# Mutating a minibinder against a TetR family regulator

The target is a TetR family transcriptional regulator from Streptomyces.

Target sequence: MAMDKRPRRAPQEADRRRDSGRTRERIISAAVGEFSAHGYSGARVTRIAKAAGVNAQLISYHFDGKAGLYQAVLQRGTSALDPLPAADRPLSDIAADYVRITGRNADITRLLAWEGLGDTPEAGEHTDIDRHGQGRAAFMRGVVDQLRGRQAAGEFPADLDSGHLLFALYAMASAPVLLPQVARQIFGADADRDDFQEAFAQQVARLVEHLATPPAAP

Starting binder sequence: GSKFEGKKGLSLEQLLELAAELVAEYKAQGMSDWAVKNKTMDEIEFHTDDEALLDVVEAVVKKMAAA

Modelled complex:
């Protein structure tokens, strides 16, 4: 019964899938850097291929060209977000984490800023870009819903709209990445210190502490 | 059908000739200046990976797309 002892196709298929997945990851990682530095219109597939150590044909194979690769990069940014924090964490800790996450993902943060300035594949093309926007919107609605629940539990004043609060927190969290020249104007050379992002995260936490109502005393 | 289809290592003159053909084609399809530039340069990248040539061609294509 030699048929049960032949080389298994599953290991060869798993190896090819694993190798294809590693190649895909190298291309996406290189693309994050390229799109962050140049925007969508300034990005070049040839630079991405060189940085990833692949030929450009593999990019077409994996992503259907620059627009498809851009969509995959946007989707990675969304997938890199942690689940919503447990509701028992202070809002101030969550706000500091937003600062830390945007700093650790500075390239994605810059890429989203390019998108906000309109440097993205043409709007109205029926592409995975519309699906990405829907996925980000669903994520943002989930965060607003958690904030509403926290507000209903008395964690911050009833007159703060949770959607506007989230938008303000996003702006504060991304400022060191998107407005480094303003940081240098305020802080001089201290804006370039390795611990600047963490110091800012701690200050954002303190701002939010002044907004949040502490848990009721026993 | 381009006479450059599949060809690599094109000269600057050949790249600019191809770019002019692509820009005209994409403008005839009604594409925005932004789309014309991006789609043209995406195609040009199949014919060279020389960054200096790509820089020169892109500057010219931006002007052609805006004309």
């Amino acid at each position: 019964m030699a048929m049960d002892k032949r080389p298994r196709r599953a290991p060869q298929e798993a190896d090819r899938r694993r190798d294809s997945g590693r190649t895909r990851e190298r291309i996406i990682s290189a693309a994050v850097g390229e799109f962050s530095a140049h925007g969508y219109s300034g990005a070049r597939v040839t630079r991405i291929a060189k940085a990833a150590g692949v030929n450009a044909q593999l990019i077409s194979y994996h992503f259907d060209g620059k627009a498809g690769l851009y969509q995959a990069v946007l989707q990675r940014g969304t997938s890199a977000l942690d689940p919503l924090p447990a509701a028992d964490r202070p809002l101030s800790d969550i706000a500091a984490d937003y600062v830390r996450i945007t700093g650790r993902n500075a390239d994605i943060t810059r890429l989203l800023a390019w998108e906000g300035l309109g440097d993205t594949p043409e709007a109205g093309e029926h592409t995975d870009i519309d699906r990405h926007g829907q996925g980000r919107a669903a994520f943002m609605r989930g965060v607003v819903d958690q904030l509403r629940g926290r507000q209903a539990a008395g964690e911050f004043p009833a007159d703060l709209d949770s959607g506007h609060l989230l938008f303000a927190l996003y702006a504060m969290a991304s400022a060191p990445v998107l407005l480094p020249q303003v940081a240098r104007q305020i802080f001089g050379a201290d804006a370039d210190r390795d611990d600047f992002q963490e110091a800012f995260a701690q200050q954002v936490a303190r701002l939010v502490e002044h907004l949040a109502t502490p848990p009721a005393a026993p | 059908g381009s006479k450059f289809e599949g060809k690599k290592g094109l000269s600057l003159e050949q790249l600019l000739e191809l770019a002019a053909e692509l820009v005209a084609e994409y403008k005839a399809q009604g594409m925005s200046d932004w789309a014309v530039k991006n789609k043209t340069m995406d195609e040009i990248e199949f014919h060279t990976d020389d960054e200096a040539l790509l820089d020169v061609v892109e500057a010219v294509v931006k002007k052609m797309a805006a004309a």

All structures and binding effects described here are computed predictions, not experimental measurements.

## Variant 1

Problem: What happens with glutamate in place of the binder's Asp55, in helix 3?

Solution: The variant comes out far behind the running best, the starting design, in the prediction. Asp55 forms a salt bridge with target Arg44, whereas the variant cannot be placed reliably on the target. The charge is unchanged, so side-chain length may matter.

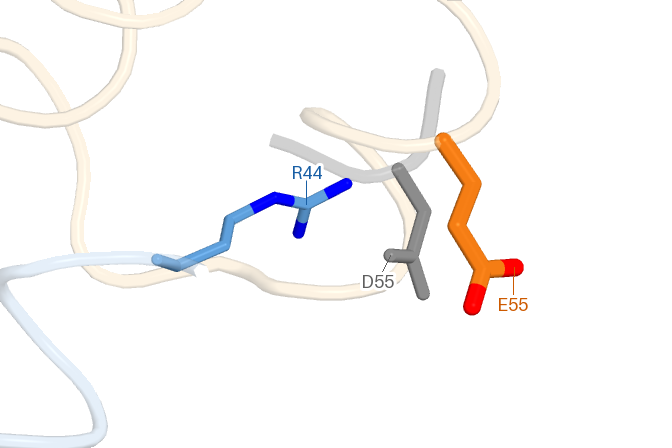
Glutamate (orange) in place of binder Asp55 (gray), with target Arg44 (blue). Only one of the repeated predictions is pictured each time, with dashes for its possible hydrogen bonds; only those that persist from model to model count as bonds in the text.

## Variant 2

Problem: How does glutamate in place of binder Leu54, in helix 3, fare?

Solution: It is far inferior by the score. Leu54 rests against target Arg44, and no dependable complex emerges with glutamate. Although arginine is positive, its hydrocarbon stem may favor a nonpolar neighbor here.

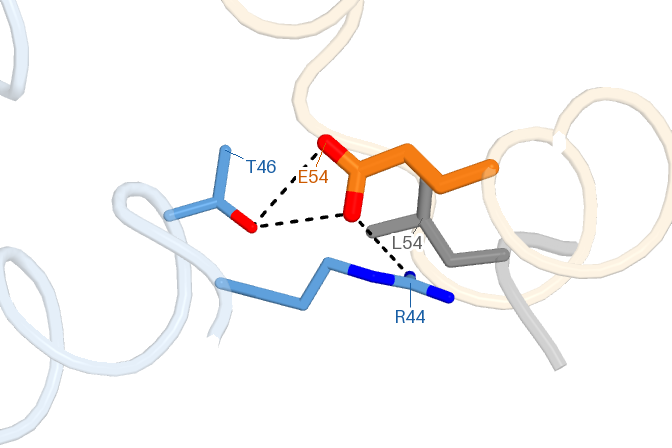
Glutamate in place of binder Leu54, with target Arg44 and Thr46.

## Variant 3

Problem: What follows from lysine in place of binder Glu45, in helix 2?

Solution: The design falls far behind in the prediction. Glu45 lies against target Arg44, Val45 and Thr46, hydrogen bonding to the backbone of Val45 and Thr46 and to the Thr46 side chain. Lysine's side chain cannot accept hydrogen bonds, which may explain why the binder's placement becomes uncertain.

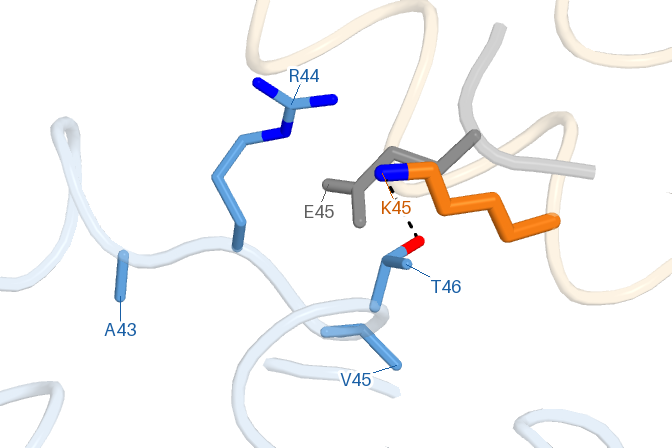
Lysine in place of binder Glu45, with target Arg44, Val45 and Thr46.

## Variant 4

Problem: What does glutamine in place of binder Glu51, in helix 3, do?

Solution: It comes out about level and is not kept. Glu51 forms salt bridges with target Arg44 and Arg47. Glutamine hydrogen bonds to both and to target Thr46, while still leaning on Arg47. Neutral hydrogen bonds apparently can stand in for the charge.

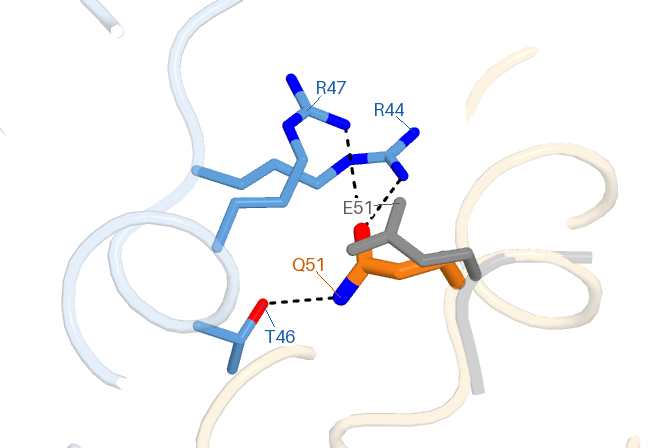
Glutamine in place of binder Glu51, with target Arg44, Thr46 and Arg47.

## Variant 5

Problem: How does the binder fare with isoleucine in place of Ala35 (helix 2), histidine in place of Asp49 (a loop) and proline in place of Asp55?

Solution: It is inferior by the score, with no trustworthy bound arrangement. Ala35 has no lasting target contact, Asp49 touches target Thr46, and Asp55 pairs with target Arg44. Proline removes that charge and may distort helix 3, but its effect is not isolated.

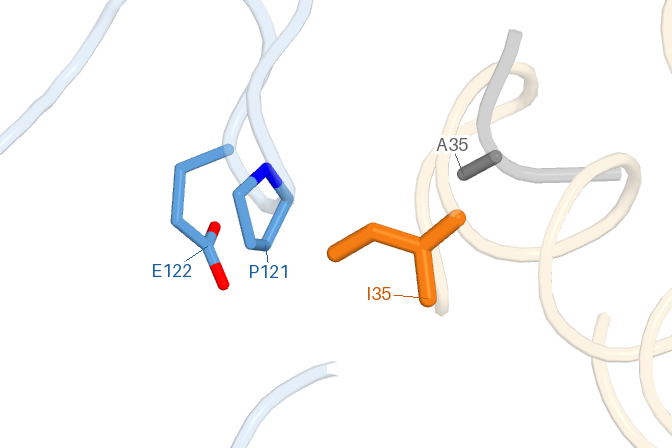
Isoleucine in place of binder Ala35, with target Pro121 and Glu122.

## Variant 6

Problem: What if the binder has methionine in place of Trp34 (helix 2), tyrosine in place of Ala35 and serine in place of Asp49?

Solution: It comes out behind in the prediction, and its new contacts are uncertain. Trp34 lies against target Tyr40, Ser41, Thr120 and Pro121. Altered packing there, added bulk at position 35 or a disturbed contact with target Thr46 could each contribute.

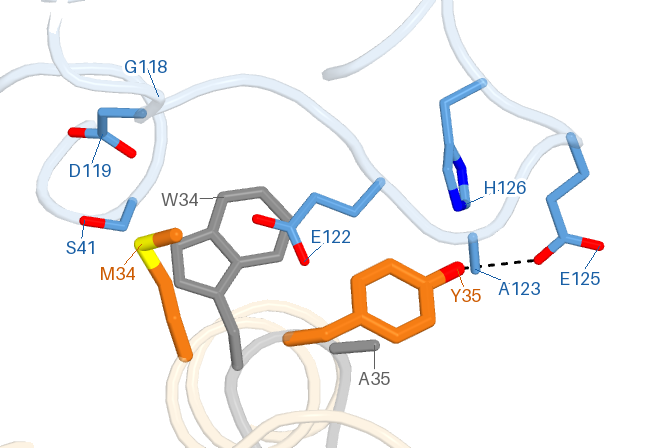
Methionine and tyrosine in place of binder Trp34 and Ala35, with target Ser41, Asp119, Glu122 and Glu125.

## Variant 7

Problem: What comes of proline in place of Lys37 and aspartate in place of Asn38, both in binder helix 2, plus aspartate in place of Glu51?

Solution: The variant is inferior by the score and has no well-defined position on the target. Lys37 hydrogen bonds to the backbone of target Ser41, a residue Asn38 also touches. Proline may disrupt the helix, or Asp51 may fall short of the target arginines.

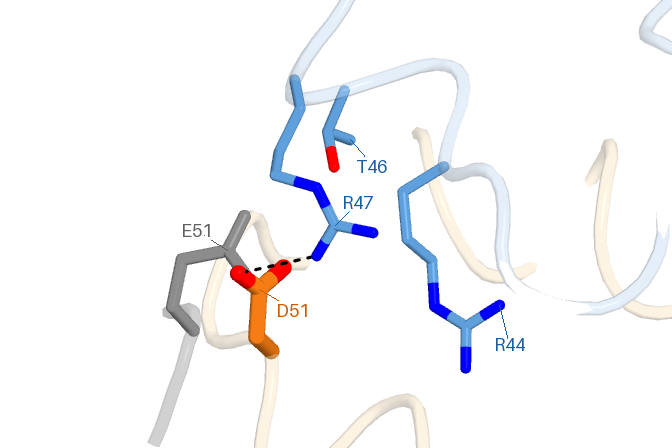
Aspartate in place of binder Glu51, with target Arg44, Thr46 and Arg47.

## Variant 8

Problem: How does valine in place of binder Glu51 compare with the running best?

Solution: It lands far behind in the prediction, without a reliable complex. Valine can form neither glutamate's salt bridges nor glutamine's hydrogen bonds to target Arg44 and Arg47, suggesting that this position needs a long polar side chain.

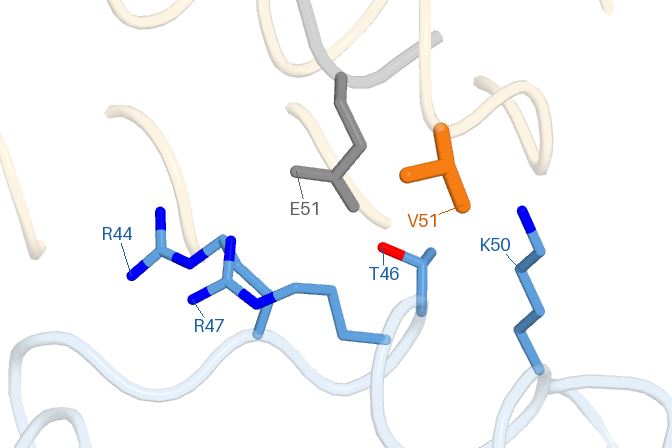
Valine in place of binder Glu51, with target Arg44, Thr46, Arg47 and Lys50.

## Variant 9

Problem: What is the effect of arginine in place of binder Glu58, in helix 3?

Solution: The design is far inferior by the score. Glu58 forms a salt bridge with target Arg44. The new contacts are unresolved, but reversing the charge plausibly turns attraction into repulsion.

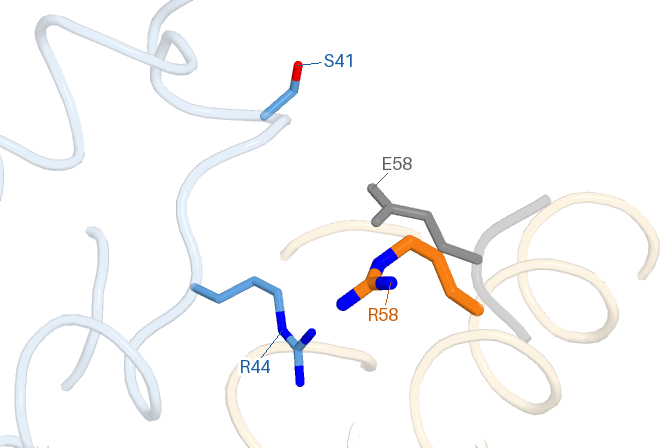
Arginine in place of binder Glu58, with target Ser41 and Arg44.

## Variant 10

Problem: What if the binder carries threonine in place of Phe46 (helix 2) and glutamate in place of both Leu54 and Asp55?

Solution: It comes out far behind in the prediction and cannot be positioned with confidence. Phe46 only grazes target Ser60, while Leu54 and Asp55 engage target Arg44. Each glutamate mutation is very costly alone, so they probably suffice to explain this.

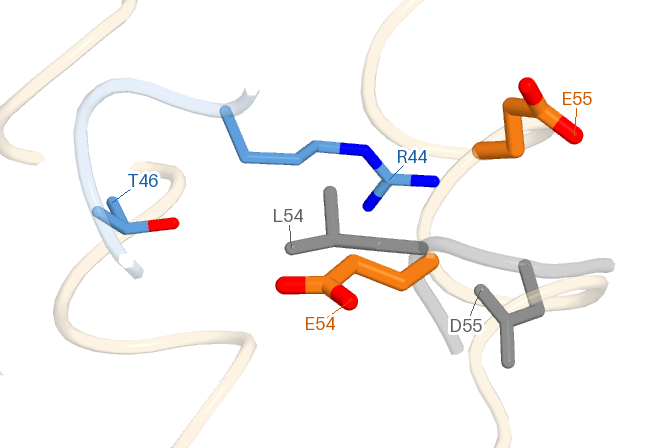
Glutamate in place of binder Leu54 and Asp55, with target Arg44 and Thr46.

## Variant 11

Problem: How does glutamine in place of binder Phe46 fare?

Solution: It is inferior by the score. The faint contact with target Ser60 gives way to no persistent contact, although binder Asn38 now meets target Tyr40. Position 46 may prefer a nonpolar side chain.

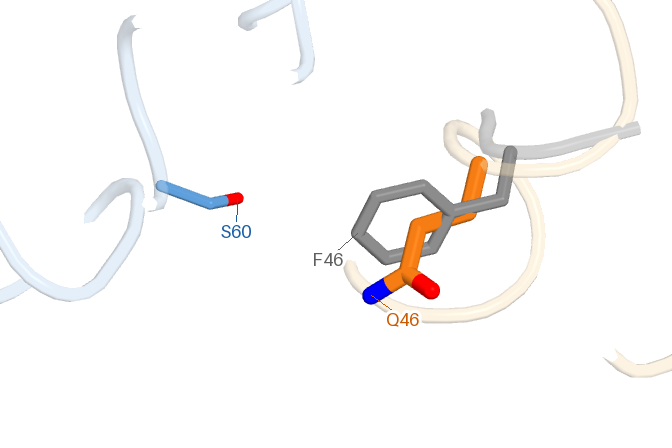
Glutamine in place of binder Phe46, with target Ser60.

## Variant 12

Problem: What if the binder has tryptophan in place of Asp42 (helix 2), leucine in place of Phe46 and lysine in place of Leu53 (helix 3)?

Solution: It comes out ahead in the prediction and becomes the running best, with all three mutations carried forward. Asp42's salt bridge to target Lys66 is lost, but Trp42 nestles among target Val45, Ile59, Ser60, Gly65, Lys66 and Leu69, a partly hydrophobic patch suited to a broad ring.

Leu46 meets target Ala56, Gln57 and Ser60, and its backbone hydrogen bonds to Gln57. Position 53 has no steady contact before or after. Binder Trp34 trades target Pro121 for Asp119 and a hydrogen bond to the Thr120 backbone. Added packing probably helps, but this variant cannot apportion the credit.

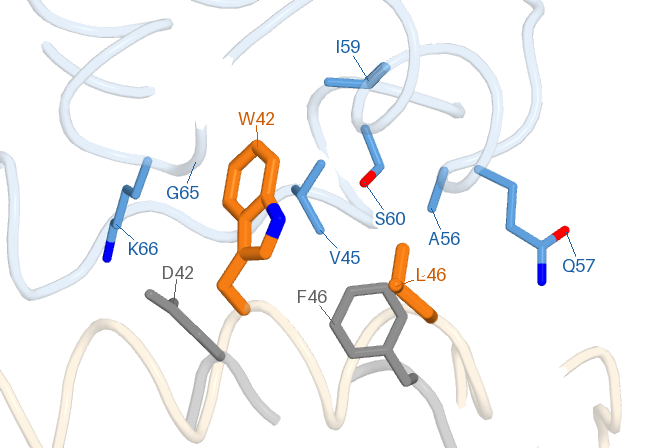
Tryptophan and leucine in place of binder Asp42 and Phe46, with target Val45, Ala56, Gln57, Ile59, Ser60 and Lys66.

## Variant 13

Problem: What does serine in place of binder Trp34 do?

Solution: It is superior by the score and is kept in the running best. Trp34 contacts target Tyr40, Ser41, Asp119, Thr120 and Glu122, whereas serine only brushes Ser41 and Glu122. Binder Ala35 and Leu54 gain contact with target Glu125 and Thr46 respectively, while Asn38 loses target Tyr40. Serine's own contacts do not explain the gain; removing bulk may let the binder settle better.

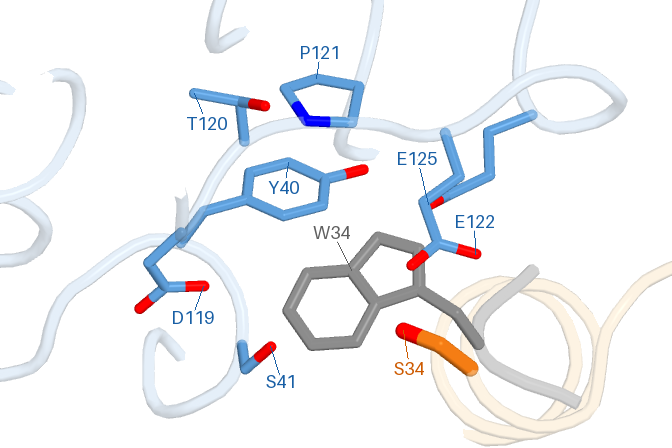
Serine in place of binder Trp34, with target Tyr40, Ser41, Asp119, Thr120 and Glu122.

## Variant 14

Problem: What happens with phenylalanine in place of binder Leu46?

Solution: The variant falls behind in the prediction. In the running best, Leu46 touches only target Ala56. Phenylalanine also reaches Gln57 and Ser60, but binder Trp42 loses target Ile59. The larger residue may interfere with the tryptophan's fit, and leucine stays.

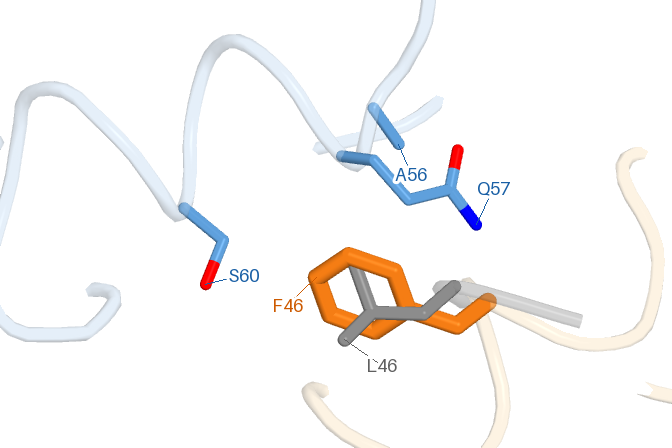
Phenylalanine in place of binder Leu46, with target Ala56, Gln57 and Ser60.

## Variant 15

Problem: How does the binder fare with arginine in place of Ala35 and aspartate in place of both Asn38 and Trp42?

Solution: It is about even by the score, and the running best stands. Ala35 rests on target Glu125, while arginine only skims Glu122 and Glu125. Position 38 exchanges hydrogen bonds to target Lys66 and Glu125 for packing and a hydrogen bond with Tyr40. Asp42 gives up most of tryptophan's packing, but touches target Gly65 and hydrogen bonds to the Lys66 backbone. Binder Leu46 gains target Gln57. The new contacts may offset the losses, so tryptophan appears replaceable in this combination.

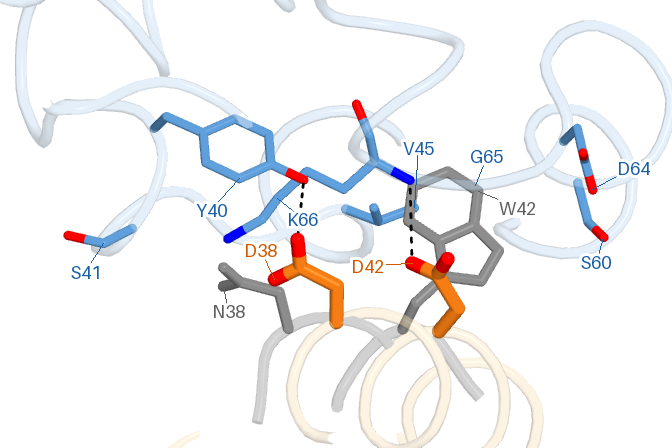
Aspartate in place of binder Trp42 and Asn38, with target Tyr40, Gly65 and Lys66.

## Variant 16

Problem: What if the binder has isoleucine in place of both Trp42 and Leu46, and asparagine in place of Asp49?

Solution: It comes out far behind in the prediction, with no dependable placement. The replaced residues contact the patch around target Ile59, target Ala56 and target Thr46, respectively. Isoleucine branches near the backbone and may fit this helix poorly, though the loop's lost charge could also matter.

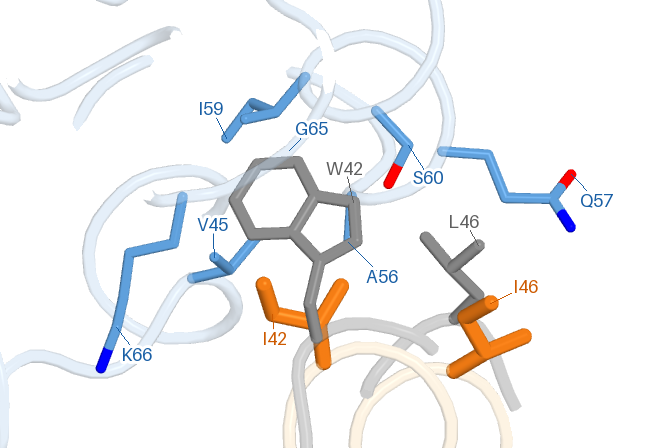
Isoleucine in place of binder Trp42 and Leu46, with target Val45, Ala56, Ile59 and Lys66.

## The resulting design

The overall best is variant 13, far ahead of the start in the prediction. It carries Ser34, Trp42, Leu46 and Lys53.

Final binder sequence: GSKFEGKKGLSLEQLLELAAELVAEYKAQGMSDSAVKNKTMWEIELHTDDEAKLDVVEAVVKKMAAA

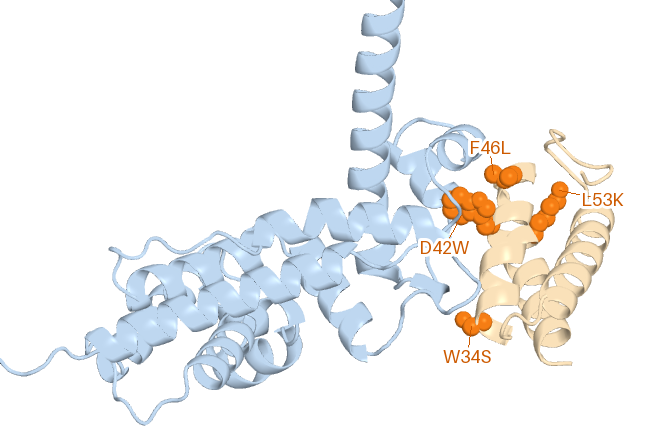
The final complex, with the target pale blue, the binder pale orange and side chains that differ from the start as orange spheres.

## What this target wants

The predictions favor surrounding target Arg44 with the binder's acidic Asp55 and Glu58 and nonpolar Leu54. Binder position 51 suits glutamate or glutamine, which reach target Arg44 and Arg47, and Glu45 supplies hydrogen bonds to target Val45 and Thr46.

Along binder helix 2, they favor serine over tryptophan at 34 and leucine over phenylalanine at 46. Trp42 covers the patch around target Ile59, although aspartate does about as well when accompanied by Arg35 and Asp38. The contribution of Lys53 is never isolated.

The predictions argue against reversing the binder's charge at 45 or 58, glutamate at 54 or 55, valine at 51 and glutamine at 46. Proline within the helices is also suspect, though it appears only alongside other mutations.